The target was the DNA primase DnaG of Nanoarchaeum equitans, and the binder was a nanobody directed at a patch of its helices, strands and loops.

Target sequence: MAKFAPVQYKYIIKAEFEIDGIVDREDIIGAIFGQTEGLLGMELDLRELQKQGKLGRIEVEYKRVGNKTIGTITIPTSLKAVETSLIAAAIETVDRVGPAKARFRVKEIVDVRSSKREYIRNRAKELFVQLLSKTAPDIEELRRELEEAYYSKQLIEYGEEKLPAGPLVEKSDEIILVEGRADVVNLVKHGILNVLGMNGINIPKSVVELSKRKKVTLFIDGDRGGELVLRNLLAAGADIDYVAVAPPGREVEELTNKEILKALKSKIPLEQYIKNLRISINNDENKEKYKELLSKVFDTKKAIVFDEQFNIIDEKPLEEIDKLPSAYGIAIDKILDNETYAKIKGKYQLILALDSNVNAQERVITLKDIQ

Starting nanobody: EVQLVESGGGVVQPGGSLRLSCAASGFSFSSYYLYWYRQAAGIERELIASISRGGETNYVDSVKGRFTISRDNSENTMYLQMNSLRAEDTGLYYCAAKSYTYGWNPQLYEYWGQGTLVTVSS

Predicted starting complex, target first:
């Protein structure tokens, strides 16, 4: 059988489109040909170029989002750069697909030969790591270390705090905010490039400022630590639009590609997330125990410590709160402030208070939370 | 000469079904995208279902799983099968046909029916 000798394309035009309606693939292609007819003269007519083999088959990929069709087109060409650029510009003039309004935007023109060399470089690095994985006992750990080192080089530094970030954080209108560097590396590894980390110490000033300019999705661990991060961000004045949560008991830094995509697809508006937290407290099987304990301390000027069965272990006046033993929880007859929290920090897993002015590490339940 | 005529509207109990039809005269559906719109009292007309020339369908969330749009180009007719009807489905239902021509005189062709009333009441 004779070897296949395909046309050697030099460039690939990649364009994105958004169409205000549901349309057939044939009409997307037809609009490109029909609305560019005559714009560039006879020698650059797209139908004629395709007949001559100088323009490849137009490939269309799309999805339906509500009443919109959103997707991409790919057009290979053997033309020179100038003619390819003219055709790409003409495609951006397409403003209708069938009866629907449309917008086309060229994302890039790919030089086929340059892309091949970059593929070879990247693939060779991957194959080298795989070779090492097959020849040594703990190669999976070594592979993770090499992959981390590789993807860490793709990170940029953002802001005065030199925060770890993906390369698209400044260019994107939408940001995925995560707690630390390991989370950033894992997301970048899986192709999420508009990600910003916080370095884990305090809520960075740059994060708060950025949140007021861009749409922000906070991607948090599936435990109480993740809820604390959100609480701290809101207290610092950050403008968070959406929340994505890792599966229960999982950390963002350890998620697989499928888990990351599922969590991000399932993000919810901040307001709804806060509402769901209130519902979760109301459905807590121990809610009545929380009410009972808070009622016992109310207007007594005392604090009560209790075990996991909600049995009272000890009680003392608020002045002696530092003398209470460590236990599962504590209930106090006051608003939790910084002075009081300093005296009980780390001694309890659960704090019941009348209200709270602090960002405590522990779970805090107030009268407002259990009404 | 060109007309779209809806039929099949009526009064039905919640949970019931109706089948709406839209018949075209004076032109052929085969080159047209077809649509069902709904207008409830005090609300703007809303698109609820669409079907492309090639049969691709789309629905608003409120009717997904309950309504089915279809077309029969040989009969020049479009249908809307409405199941599990709810009180909020009450309204005037319109069919529409739209096509766009390219070339020397590009134009949007757009035809509307007069509507058929659907009442869902207990």
């Amino acid at each position: 059988m004779a070897k296949f000798a395909p046309v050697q394309y030099k460039y690939i035009i990649k364009a994105e489109f958004e169409i205000d309606g549901i349309v057939d693939r044939e009409d997307i292609i037809g609009a490109i040909f029909g609305q560019t007819e005559g714009l560039l003269g006879m020698e650059l007519d797209l139908r004629e170029l395709q007949k001559q083999g100088k323009l490849g088959r137009i490939e269309v990929e799309y999805k339906r989002v509500g009443n919109k069709t959103i997707g991409t087109i790919t057009i290979p060409t053997s033309l020179k750069a100038v003619e390819t650029s003219l055709i790409a510009a003409a495609i951006e003039t397409v403003d209708r697909v069938g009866p629907a309004k449309a917008r086309f935007r060229v994302k890039e023109i790919v030089d086929v030969r340059s892309s091949k060399r970059e593929y070879i470089r990247n693939r060779a690095k991957e194959l080298f790591v795989q070779l090492l994985s097959k020849t040594a006992p703990d190669i999976e750990e070594l592979r993770r270390e090499l992959e981390e080192a590789y993807y860490s080089k793709q990170l940029i530094e953002y802001g005065e705090e030199k925060l770890p970030a993906g390369p698209l954080v400044e260019k994107s209108d939408e940001i995925i905010l995560v707690e630390g560097r390991a989370d950033v590396v894992n997301l970048v590894k899986h192709g999420i490039l508009n990600v910003l980390g916080m370095n884990g110490i305090n809520i960075p000033k740059s994060v708060v400022e950025l949140s007021k300019r861009k749409k922000v999705t906070l991607f948090i661990d599936g435990d109480r630590g993740g809820e604390l991060v959100l609480r701290n961000l809101l207290a610092a004045g950050a403008d968070i639009d959406y929340v994505a949560v890792a599966p229960p008991g999982r950390e963002v830094e350890e998620l697989t590609n499928k888990e990351i995509l599922k969590a991000l697809k399932s993000k919810i508006p901040l307001e709804q997330y806060i509402k769901n937290l209130r519902i979760s407290i109301n459905n807590d099987e121990n809610k009545e125990k929380y009410k009972e304990l808070l009622s016992k301390v109310f207007d007594t000027k005392k604090a009560i410590v209790f075990d996991e069965q909600f049995n009272i272990i000890d009680e003392k006046p608020l002045e002696e709160i530092d003398k209470l033993p460590s236990a599962y929880g504590i209930a106090i007859d006051k608003i939790l402030d910084n002075e009081t929290y300093a005296k009980i920090k780390g001694k309890y897993q659960l704090i019941l208070a009348l209200d709270s002015n602090v960002n405590a590490q522990e779970r805090v339940i107030t009268l407002k939370d259990i009404q | 000469e060109v007309q779209l005529v809806e039929s099949g509207g009526g009064v039905v109990q919640p949970g019931g079904s109706l089948r709406l039809s839209c018949a075209a005269s004076g032109f052929s559906f085969s080159s047209y995208y077809l649509y069902w719109y709904r207008q409830a009292a005090g609300i703007e007309r809303e698109l609820i279902a669409s079907i492309s020339r090639g049969g691709e369908t789309n629905y608003v969330d409120s009717v997904k799983g309950r309504f089915t749009i279809s077309r029969d180009n040989s009969e020049n007719t479009m249908y809307l099968q409405m199941n599990s009807l709810r009180a909020e489905d009450t309204g005037l239902y319109y069919c529409a046909a739209k096509s766009y021509t390219y070339g020397w005189n590009p134009q949007l062709y757009e035809y509307w029916g007069q509507g058929t009333l659907v009442t869902v009441s207990s």

The site comprised target residues I22 to D24, a helical stretch from E26 to Q35, a strand and loop from Y62 to N67, and the loop R96 to P99. Both chains were numbered sequentially, without an antibody scheme. All binding outcomes were computed from predicted structures, and nothing was measured.

## Design 1: positions 30 and 104

The mutations S30->R in CDR1 and W104->K in CDR3 replaced binder residues that had no lasting contact with the target. The result was expected to be a stronger binder and became the working design. Neither new side chain engaged the target steadily, so the contacts did not explain the gain.

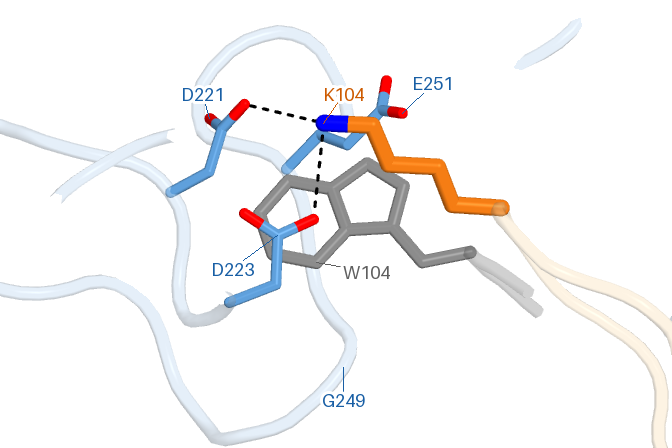
W104->K is shown with target D221, D223, G249 and E251, the old binder overlaid on the new pose, with the old side chain gray, the new one orange and target residues blue. In every panel, a dashed line is a polar contact in that particular model; a bond that most other predictions lack is treated as absent in the text.

## Design 2: positions 30 and 101

The reversion R30->S was paired with T101->R in CDR3, and neither outgoing residue held on to the target. Predicted binding was about the same, and the working design stood. The replacements formed no stable contacts either, hinting that R30 was dispensable.

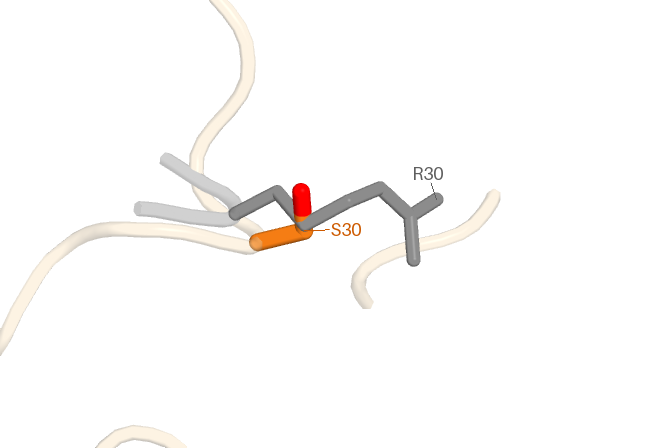
R30->S is shown with no target residue near enough to draw.

## Design 3: positions 30 and 100

R30->S was next combined with Y100->W, replacing a CDR3 tyrosine that lay against target R96 and G98. The prediction was for a probably weaker binder, which was set aside. W100 rested on target D27, G98 and P99, while binder Y102 lost its packing on Q35 and its hydrogen bond to the G98 backbone. The larger ring may have unsettled its neighbor.

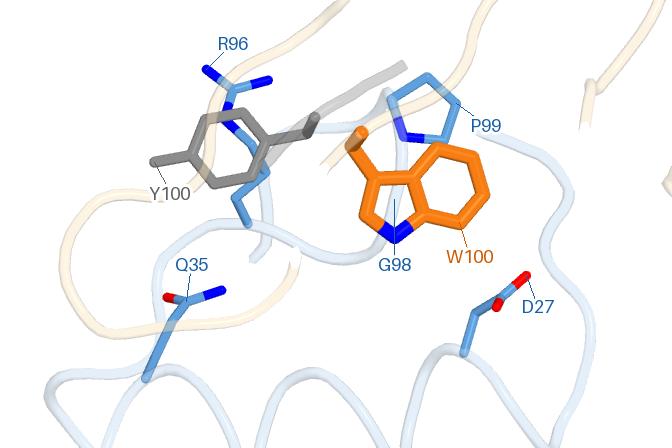
Y100->W is shown with target D27, Q35, R96, G98 and P99.

## Design 4: positions 30 and 108

Here R30->S accompanied L108->W, at a CDR3 leucine that touched target P99. This design was expected to be a weaker binder and was dropped. W108 reached target R96 as well as P99, so wider contact did not guarantee a better prediction.

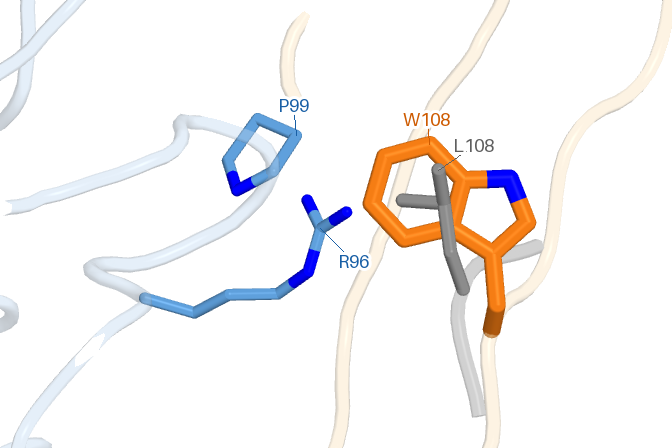
L108->W is shown with target R96 and P99.

## Design 5: position 108

L108->W was then made alone, again replacing the leucine on target P99. A weaker binder was predicted, and the leucine stayed. The tryptophan once more met target R96 and P99, and binder E56 lost its salt bridge to target R64. This mutation was thus harmful by itself, perhaps because the bulky, rigid ring altered how the nanobody sat.

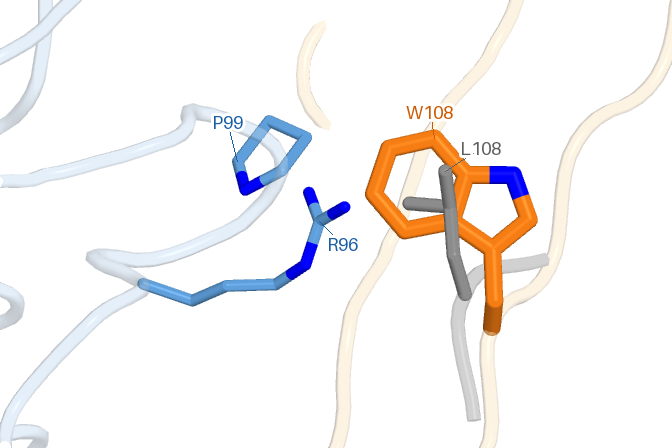
The single mutation L108->W appears beside target R96 and P99.

## Design 6: positions 30 and 50

R30->S was joined by S50->M, at a CDR2 serine that only grazed target I22 and N67. Expected binding hardly moved, leaving the working design in place. M50 settled against I22, a reasonable hydrophobic pairing that brought no evident benefit.

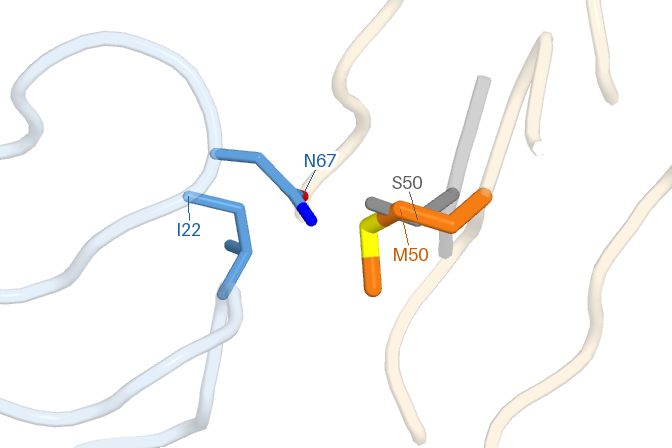
S50->M is shown with target I22 and N67.

## Design 7: positions 30 and 50

The same serine, at the fringe of target I22 and N67, underwent S50->T, again with R30->S. This was expected to be a slightly stronger binder and became the working design, now differing from the start by T50 and K104. T50 still only brushed those target residues. Its added methyl group may have improved the local fit, although the mutation was not tested alone.

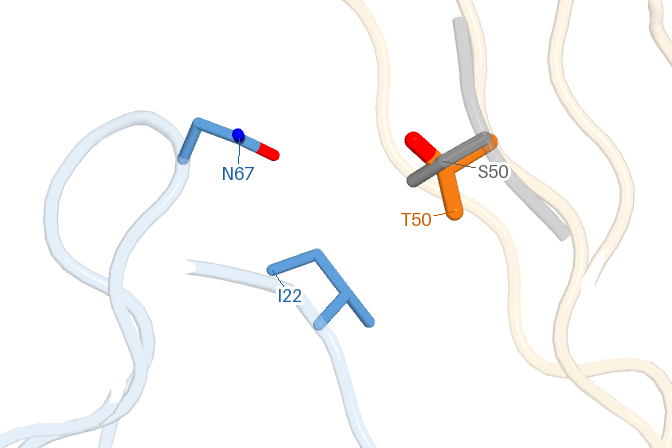
S50->T is shown with target I22 and N67.

## Design 8: positions 50 and 103

T50->S reverted the threonine near target I22 and N67, and G103->D replaced a CDR3 glycine that skimmed target G34. The pair gave a weaker predicted binder and was not kept. S50 lightly touched only I22, and D103 found no steady partner. The lost methyl group, reduced loop flexibility or the new charge could each have contributed.

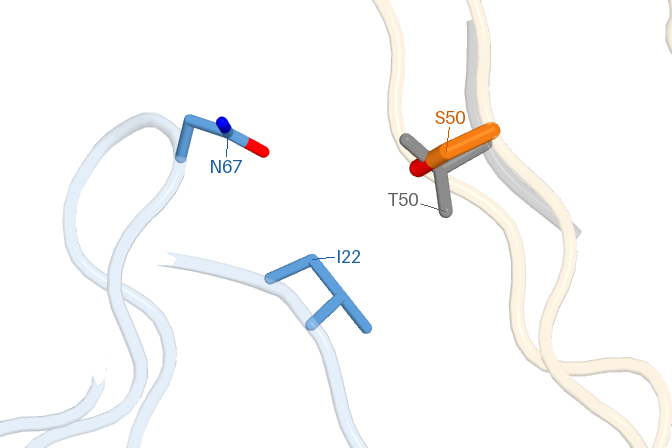
T50->S is shown with target I22 and N67.

## Design 9: positions 52 and 58

Two CDR2 mutations, S52->T and N58->Y, came together. S52 had hydrogen-bonded to target D24, while N58 had touched target I22 and bonded to the G66 backbone. A stronger binder was expected, and both mutations entered the working design.

T52 preserved the bond to D24 and added packing against target I22, V23 and D24. Y58 gave up the backbone bond but lay across target I22, G66 and N67. Fuller coverage of the hydrophobic I22 plausibly helped, though the share due to each mutation was unknown.

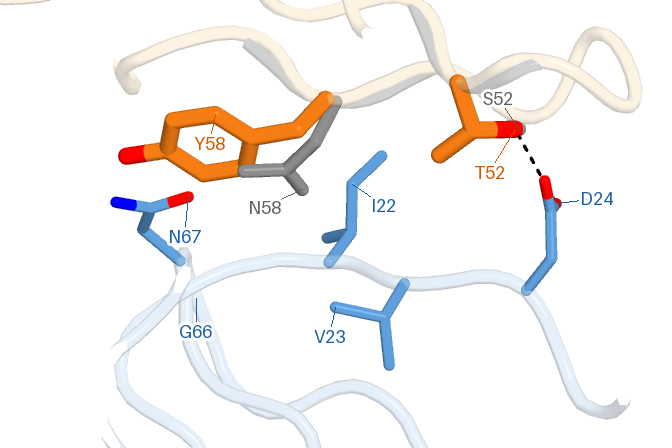
N58->Y and S52->T are shown with target I22, V23, D24, G66 and N67, the old binder overlaid on the new pose.

## Design 10: position 109

Y109->L changed a CDR3 residue without a persistent target contact. The design was expected to bind about equally well, and Y109 was retained. L109 likewise had no partner. Binder E56 exchanged its salt bridge to target R64 for simple packing but also escaped the like charge of target D24, effects that may have cancelled.

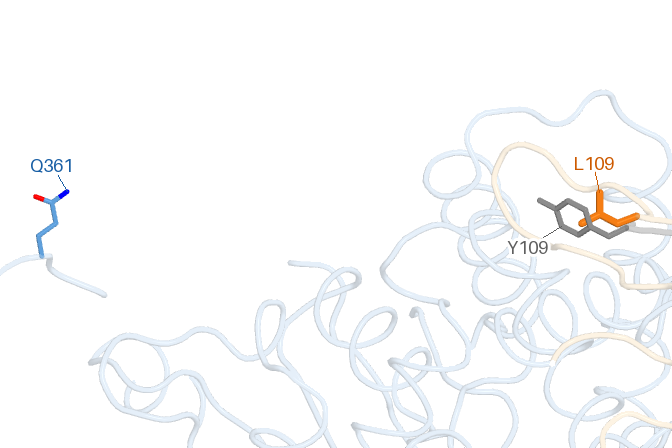
Y109->L is shown with target Q361.

## Design 11: position 50

T50->H replaced the threonine, which in the working design now rested on target I22. The variant was expected to be a weaker binder and was discarded. H50 kept the I22 contact and hydrogen-bonded to target N67, while binder E56 gained packing on target R64. Since methionine had been tolerated earlier, size alone seemed an unlikely cause. Placing a polar ring beside I22 may have cost more than the bond repaid.

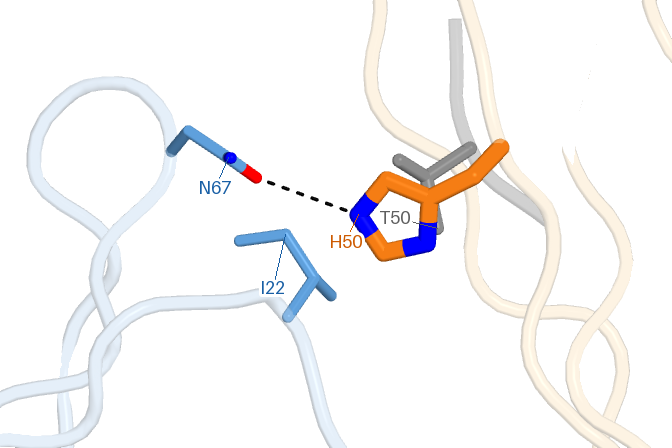
T50->H is shown with target I22 and N67.

## Design 12: positions 50, 52 and 58

T50->Q came with the reversions T52->S and Y58->N. All three outgoing residues had touched target I22, with T52 also covering V23 and D24, and Y58 covering G66 and N67. Predicted binding weakened, so the working design remained.

Q50 and N58 each contacted I22 and hydrogen-bonded to N67, whereas S52 kept only its bond to D24. Undoing the mutations of design 9 could have accounted for the decline, leaving the role of glutamine uncertain.

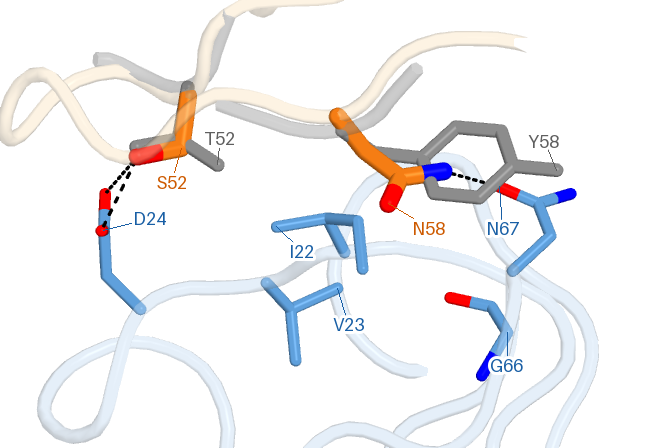
Y58->N and T52->S are shown with target I22, V23, D24, G66 and N67.

## Design 13: positions 28, 50 and 54

This design combined S28->T, T50->M and G54->S. S28 in CDR1 had no regular partner, T50 lay on target I22, and the G54 backbone hydrogen-bonded to target D24. No appreciable change in binding was predicted, and none of the mutations was adopted. T28 stayed unengaged, M50 maintained the I22 contact, and S54 added a side-chain bond to D24 alongside the backbone one. That aspartate was perhaps already well supplied with donors.

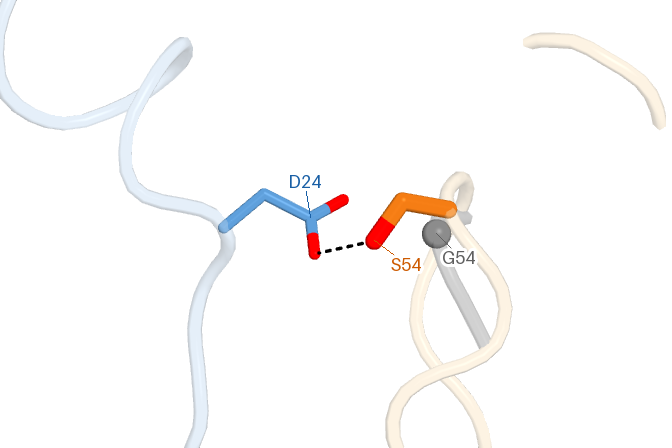
G54->S is shown with target D24.

## Design 14: positions 50, 54 and 97

T50->S and G54->S, at residues contacting target I22 and D24 respectively, were combined with A97->R, at an alanine with no steady target contact. The outcome was expected to be a far weaker binder and was rejected. The nanobody could not be placed reliably on the target, so no contacts could be assigned. Both serines had appeared before without such an effect, which cast suspicion on R97: a long, charged side chain at the base of CDR3 might have distorted the loop.

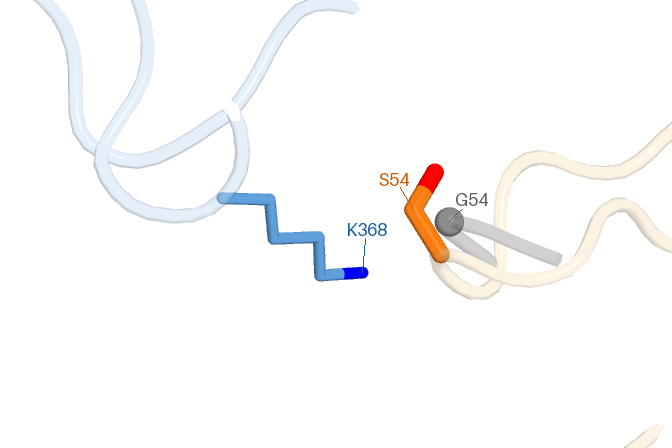
G54->S is shown with target K368, the old binder overlaid on the new pose.

## The final design

Design 9 was the best overall, carrying S50->T, S52->T, N58->Y and W104->K. It was expected to be a far stronger binder than the starting nanobody, and its interface was modelled with confidence.

Final sequence: EVQLVESGGGVVQPGGSLRLSCAASGFSFSSYYLYWYRQAAGIERELIATITRGGETYYVDSVKGRFTISRDNSENTMYLQMNSLRAEDTGLYYCAAKSYTYGKNPQLYEYWGQGTLVTVSS

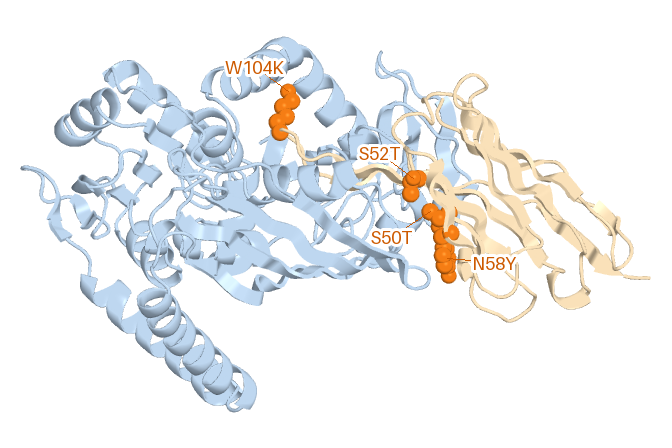
The whole final complex is shown with the target pale blue, the binder pale orange and the side chains that differ from the start as orange spheres.

The predictions favored a binder that met the target's acidic D24 and D27 with hydrogen bonds from Y33, T52 and the backbones of R53 and G54, plus a salt bridge from R53. Around target I22, they favored close packing by compact threonines at binder positions 50 and 52 and an aromatic tyrosine at 58. Binder Y33, K98, Y100 and L108 covered the target's R96 to P99 loop, and Y102 lay on the adjacent helix, although Y33, R53, K98 and Y102 were never varied. K104 was retained without an evident contact role.

The predictions disfavored tryptophan at binder position 108 and histidine at 50. Tryptophan at 100, aspartate at 103 and arginine at 97 were also suspect, though each was tried only alongside other mutations. Extra hydrogen bonds to target D24 or N67 brought no predicted gain in the designs that made them.